Side-chain preferences of a minibinder directed against SSU72

The surface covered by the binder consisted of β-strands bearing exposed hydrophobic side chains, bordered by a loop and by helical segments, one of them rich in acidic residues. It belonged to the RNA polymerase II subunit A C-terminal domain phosphatase SSU72 from Streptophytina. Variants of a helical, 63-residue minibinder were ranked one at a time, each against the best design up to that point, here called the current lead. All structures and binding effects described were computed predictions, not measurements.

Target sequence: MKFRYAMVCSSNQNRSMEAHSLLKRHGFDVSSYGTGAHVKLPGPSLREPNVYDFGTPYKQMFDDLRRKDPELYKRNGILPMLKRNSGVKLAPQRWQDNAADGSFSVVFTFEEKVFDMVLEDLHNRDHVLLKSVLVINLEVKDNHEEAAVGGQLTLELCQKIEAVESWEDSIDEIITAFEAKHRRKLVYSISFY

Starting binder sequence: GVEHILRGKTLEEQLAIVDELLEIFSRMRKIAKRLGDREALRRIEDVLVELREARRRTLAAMS

Structure prediction before any mutation:
Amino acid sequence: MKFRYAMVCSSNQNRSMEAHSLLKRHGFDVSSYGTGAHVKLPGPSLREPNVYDFGTPYKQMFDDLRRKDPELYKRNGILPMLKRNSGVKLAPQRWQDNAADGSFSVVFTFEEKVFDMVLEDLHNRDHVLLKSVLVINLEVKDNHEEAAVGGQLTLELCQKIEAVESWEDSIDEIITAFEAKHRRKLVYSISFY
Amino acid sequence: GVEHILRGKTLEEQLAIVDELLEIFSRMRKIAKRLGDREALRRIEDVLVELREARRRTLAAMS
Repeated sequence: MKFRYAMVCSSNQNRSMEAHSLLKRHGFDVSSYGTGAHVKLPGPSLREPNVYDFGTPYKQMFDDLRRKDPELYKRNGILPMLKRNSGVKLAPQRWQDNAADGSFSVVFTFEEKVFDMVLEDLHNRDHVLLKSVLVINLEVKDNHEEAAVGGQLTLELCQKIEAVESWEDSIDEIITAFEAKHRRKLVYSISFY
Repeated sequence: GVEHILRGKTLEEQLAIVDELLEIFSRMRKIAKRLGDREALRRIEDVLVELREARRRTLAAMS
């Protein structure tokens, strides 16, 4: 594979992991991250989310939530999601804490707030590599069905990006065609390491 | 920056690296300009200035 990809959402649980799982199965060089202060998963009510630190293994979260309420977390899809995630990597990783992972060619975000946070973080780095990076936002609601659709769209777009010699020469055409085909708005920007 | 990337390279290697970066950053400049991204454009242009200066110094050292 020619390019390194990063999939970034808030908690590194649903949207980023759906895309990560799909790209990994298709042989892409892919990583994933979250930009939030903590990992948040739905709980019994909006006022009672389950909160974990980044770095907590997905298996540990799976075991904890199965112990707390196996029927709720099976029914709301959280246990299957955590099991899928544990097959992809050990634990959710925080974007801002993992600069040592090196440069990415293309970074996907799935909501505008995360897009802005990734760009701000890249802006504030030392820029010692002078390697270009494309940041693309595909707005995806944080639910299982929309994340699955978002993952498939991300895979299709990454296949088109991977097929070109240099994304800088082709990205405008690629994005324009993708938006027309799927009736879906993409926002993108460029930065460098 | 630019000086960090060039450290330890031969003059021929430095020129090749600078020319490649000039190509890449020139393409990035066109994208930033089309997007109207003034902050990205400013940062890219600063790098282009450094690259042109490095190219000038490298060519002078080769003569």

In the first trial, the binder carrying M28E was predicted to bind more loosely. M28, in the second helix, had rested against target S132, I190 and F192. With glutamate, the binder adopted a different pose, in which E28 met target L22, H26 and Q152 and formed a salt bridge with target R25. The original, largely nonpolar site probably accommodated a charge poorly.

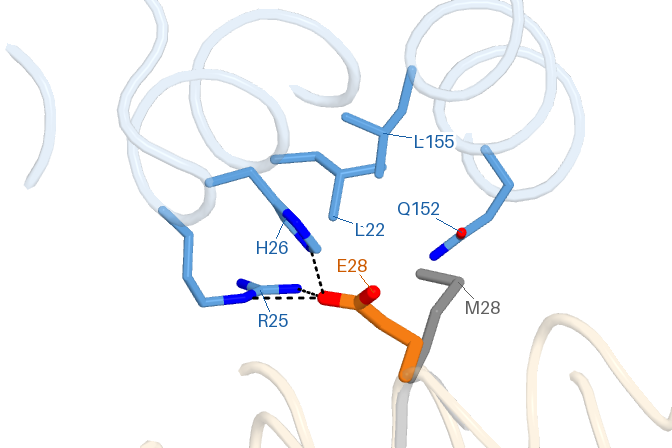
M28E near target L22, R25, H26 and Q152, with the old binder laid onto the new pose, the old side chain gray, the new one orange and target residues blue. Each close-up shows one of several predicted models, with close polar atoms joined by dashes; the discussion ignores those that don't recur across predictions.

Owing to A40G, in the third helix, the modelled complex weakened. Alanine had only grazed target I190, whereas glycine made a backbone hydrogen bond to target S189. The binder's N-terminal region gained contacts with target D126 and V128, but binder I5, M28 and R43 lost target L129, I190 and H123, respectively. These losses may have outweighed the gains.

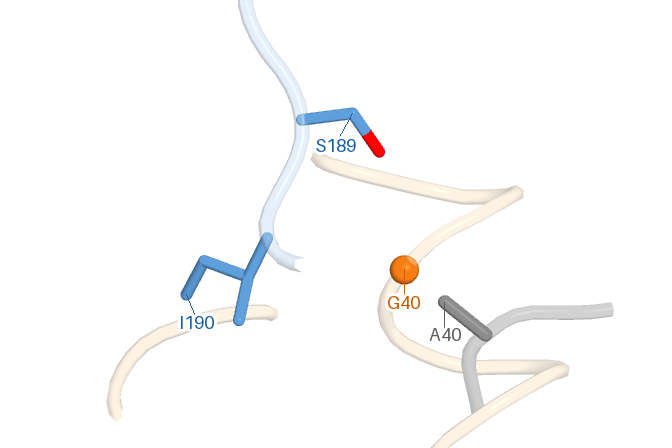
A40G beside target S189 and I190.

When R34K was made in the second helix, predicted recognition continued essentially unaltered. Lysine gave up the arginine's packing against target D172 but preserved the salt bridge, suggesting that a positive charge sufficed. The starting design remained the current lead.

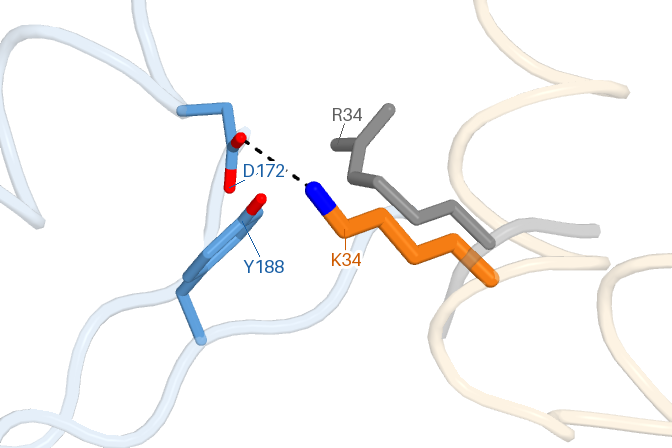
R34K with target D172 and Y188.

Within the binder's first helix, I5A decreased the predicted affinity. Isoleucine had packed against target L129 and L130, while alanine merely brushed target V128 and L130. Binder V2 and H4 gained contacts nearby, but binder I44 lost target I190. A methyl group was apparently too small to cover the two leucines.

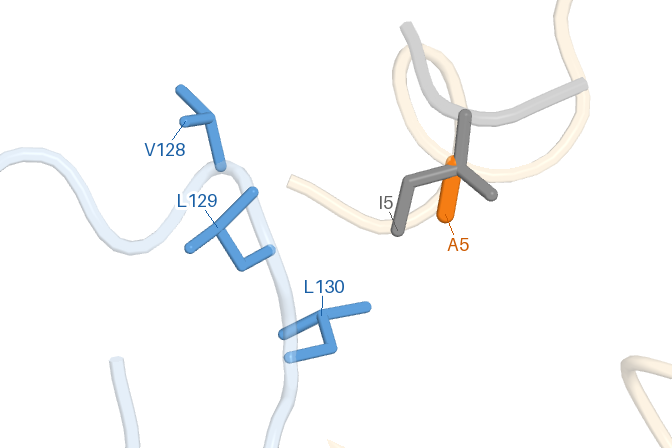
I5A alongside target V128, L129 and L130.

As for R27Y, in the second helix, binding was predicted to be looser. Arginine had lain against target E168 and formed a salt bridge with target D169. Tyrosine contacted both and hydrogen-bonded to D169, but a neutral ring seemed a poor substitute for a cation beside two carboxylates.

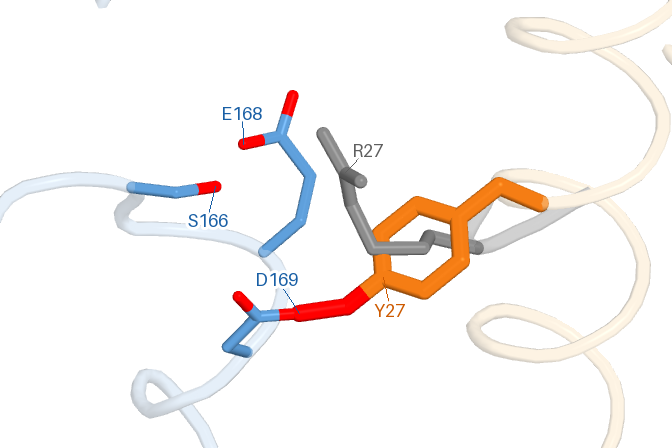
R27Y near target S166, E168 and D169.

With V2A, the modelled complex stayed about as stable as before. Both valine and alanine at this first-helix position made only marginal contact with target L130, so there was probably little to lose. No mutation had yet been retained.

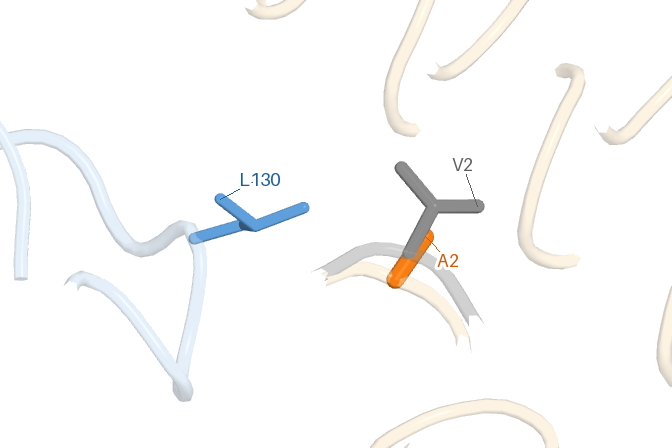
V2A beside target L130.

When R43M was introduced into the third helix, predicted recognition improved. Arginine had packed against target H123 and F192, and methionine kept both while adding target H127. A flexible, uncharged thioether plausibly suited these aromatic rings better, and would cost less to remove from water. This variant became the current lead.

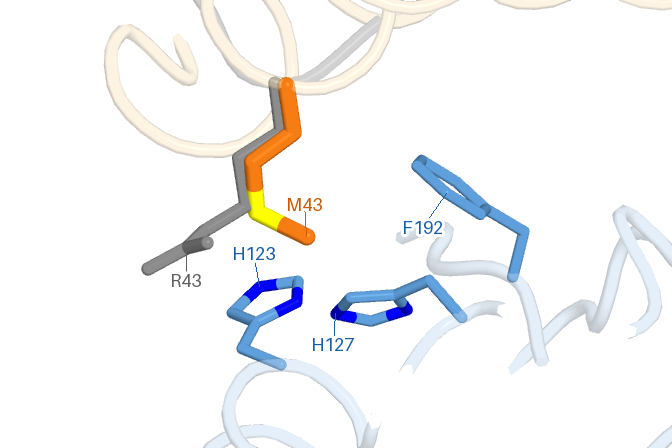
R43M among target H123, H127 and F192.

Within this binder, M28R greatly decreased the predicted affinity. Methionine had contacted target S132, I190 and F192, but the arginine variant could not be placed reliably, so no new contacts could be assigned. Together with M28E, the result suggested that the site disfavored charge of either sign.

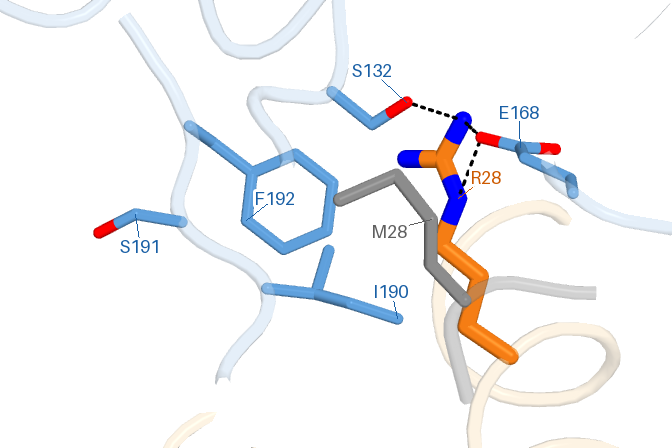
M28R with target S132, E168, I190 and F192.

The I24Q variant was expected to bind much like the current lead. In the second helix, isoleucine had scarcely reached target S132 and E168, whereas glutamine hydrogen-bonded to both. Binder R27, however, no longer packed against target D169. That loss, or the cost of desolvating an amide, may have offset the new bonds, and the mutation was not kept.

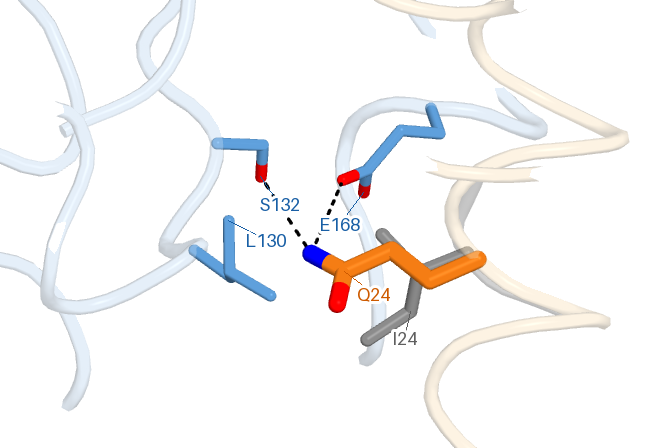
I24Q near target L130, S132 and E168.

Following L21Q, also in the second helix, the computed complex held about as well as before. Leucine's packing against target L130 dwindled to a glancing contact, while binder G1 gained backbone hydrogen bonds with target H127 and V128, possibly in compensation. The current lead kept L21.

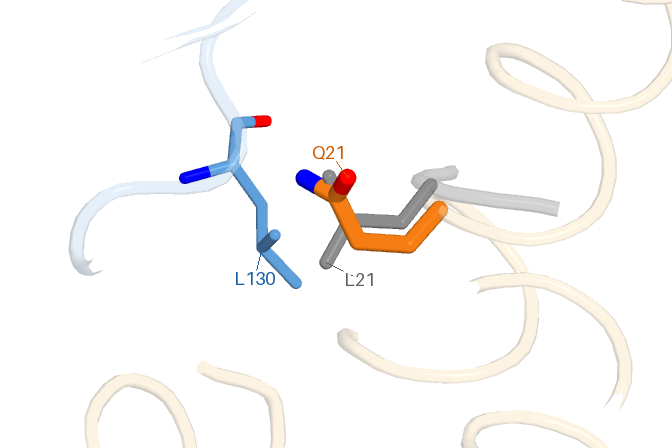
L21Q beside target L130.

Once R27K was made, predicted recognition of the target improved. Lysine preserved the packing against target E168 and D169 and the salt bridge to D169, but lacked the hydrogen bond to target S166 that arginine made in the current lead. Taken with R27Y, this pointed to a preference for positive charge, although the contacts did not explain the advantage over arginine. R27K was carried forward with R43M.

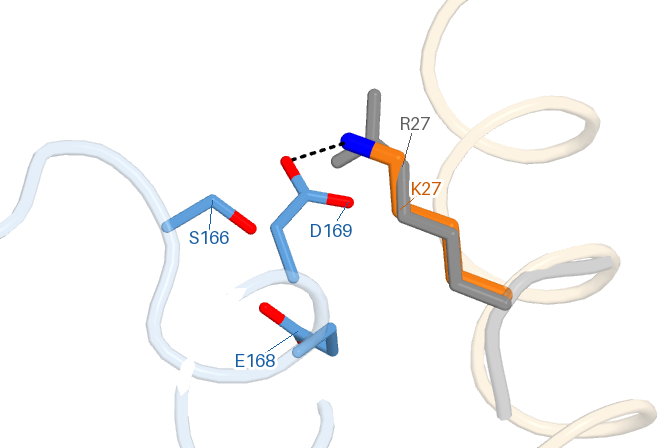
R27K with target S166, E168 and D169.

In the binder's second helix, L35R did not appreciably alter the predicted affinity. Arginine lay against target Y188, as leucine had, and added a hydrogen bond to its backbone. Binder R34 lost its packing against target D172, and binder D37 its hydrogen bond to target S189. The exchange appeared roughly even, and leucine was retained.

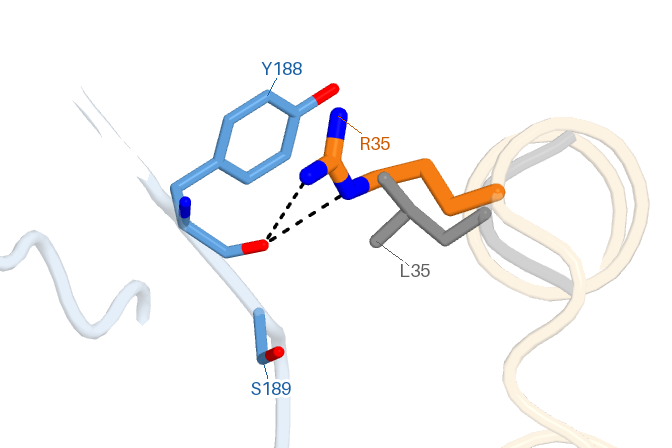
L35R alongside target Y188 and S189.

In the case of R7K, the binder was predicted to hold the target much as the current lead did. Neither residue at this loop position made a persistent target contact, which probably accounted for the indifference. The mutation was not adopted.

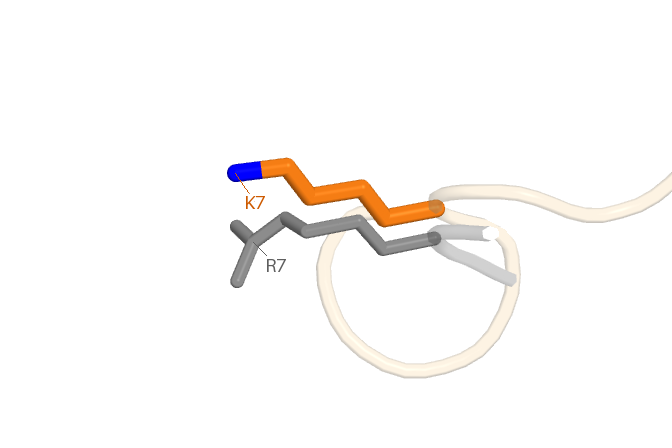
R7K, with no target residue close enough to be drawn.

With R34K, now tested alongside R43M and R27K, the modelled complex again remained about as stable. Lysine kept both the packing and the salt bridge with target D172 but lost the arginine's hydrogen bond to target Y188. That bond seemed dispensable, though R34 stayed in the current lead.

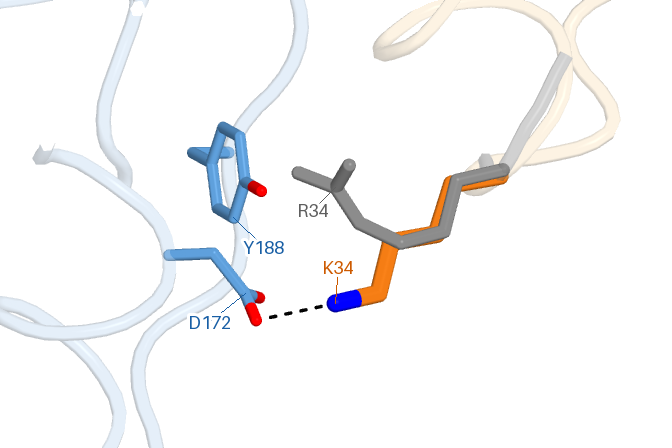
R34K near target D172 and Y188.

When A40G was repeated in the current lead, predicted recognition was largely unchanged. Alanine's faint contacts with target H123 and I190 disappeared, as did the hydrogen bond from binder D37 to target S189. The packing losses of the earlier A40G trial did not recur, so the effect of glycine may have depended on the surrounding sequence. Alanine was kept.

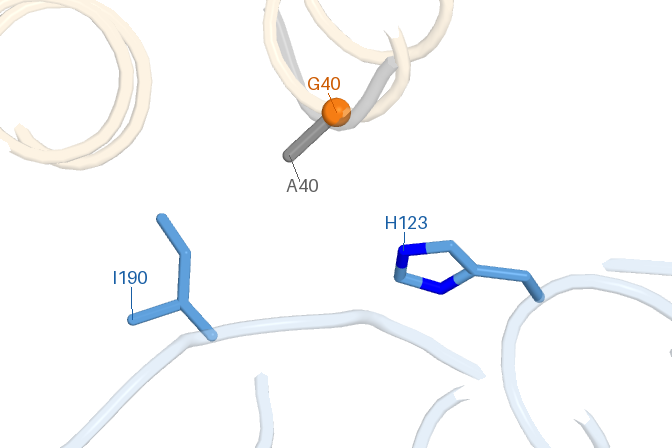
A40G with target H123 and I190.

Within the third helix, E39Q left the computed affinity about the same and was not retained. Glutamine rested against target H123 just as the similarly shaped glutamate had, implying that this contact did not require a negative charge.

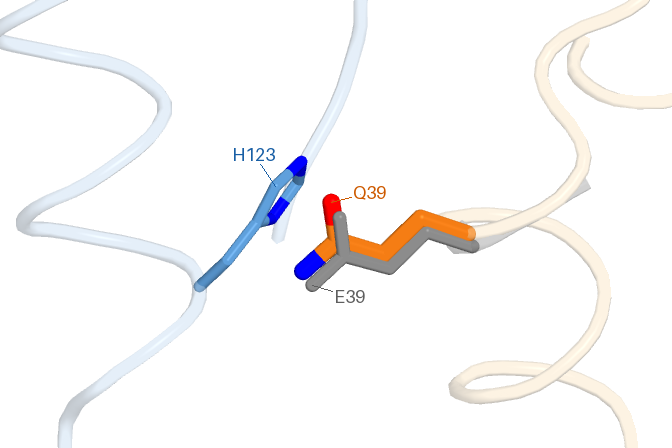
E39Q beside target H123.

The binder bearing L21H was predicted to bind about as tightly as the current lead, which it did not replace. Histidine only skimmed target L129 and L130, so leucine's packing against L130 was lost, along with that of binder I5. As with L21Q, binder G1 gained a backbone hydrogen bond to target V128, which may have compensated.

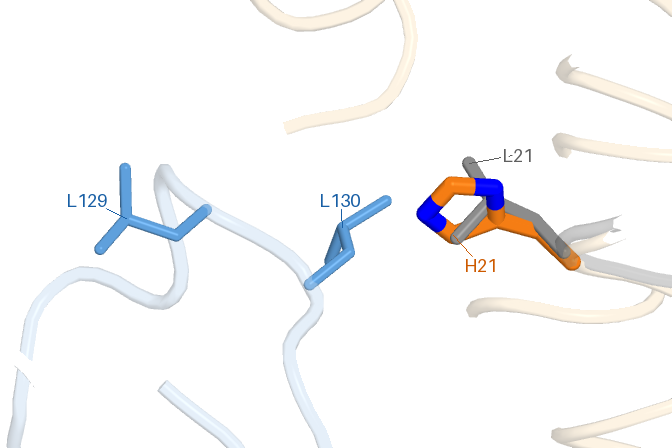
L21H near target L129 and L130.

Owing to F25V, in the second helix, the modelled complex weakened markedly. Phenylalanine had spanned target L130 and F192, whereas valine reached only F192, and binder L21 also lost its hold on L130. Because changes at position 21 had been tolerated, removal of the large bridging ring was the likelier cause.

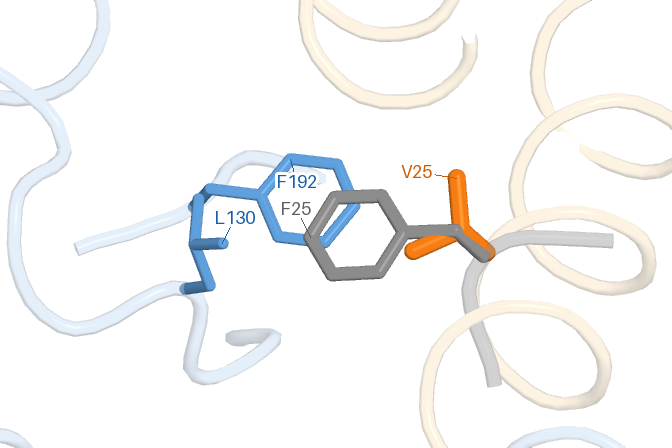
F25V with target L130 and F192.

The best design overall thus carried R27K and R43M. It ranked far above the starting design in predicted binding, and its interface was modelled with confidence.

Final binder sequence: GVEHILRGKTLEEQLAIVDELLEIFSKMRKIAKRLGDREALRMIEDVLVELREARRRTLAAMS

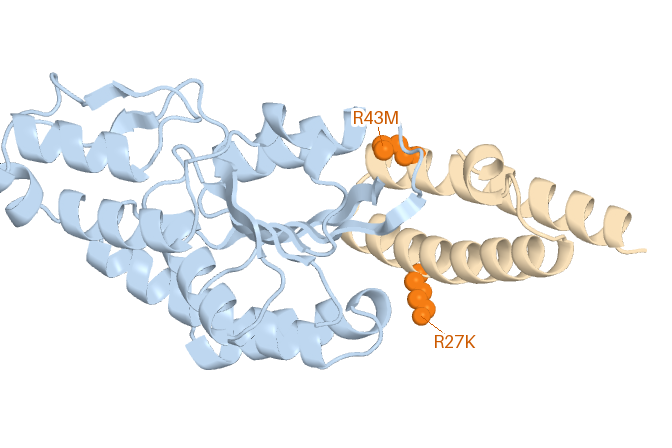
The final complex, with the target pale blue, the binder pale orange and the side chains changed by R27K and R43M as orange spheres.

Taken together, the predictions favored a nonpolar binder face over target L129, L130, I190 and F192. Its most sensitive tested positions were binder 25, best served by a large aromatic ring, and 28, where methionine was preferred to either charge. A bulky aliphatic residue was favored at binder position 5, and methionine over arginine at 43, beside target H123, H127 and F192. Binder I31, I44 and V47 also contributed to this face but were not varied.

At the target's acidic edge, the predictions favored a cation at binder position 27, preferably lysine, opposite target D169, while either lysine or arginine served at 34, opposite target D172. Binder positions 2, 7, 21, 24, 35 and 39 tolerated the mutations tried, and extra hydrogen bonds did not by themselves improve predicted binding. The changes to avoid were a charge at 28, smaller side chains at 5 or 25, loss of the positive charge at 27 and, less consistently, glycine at 40.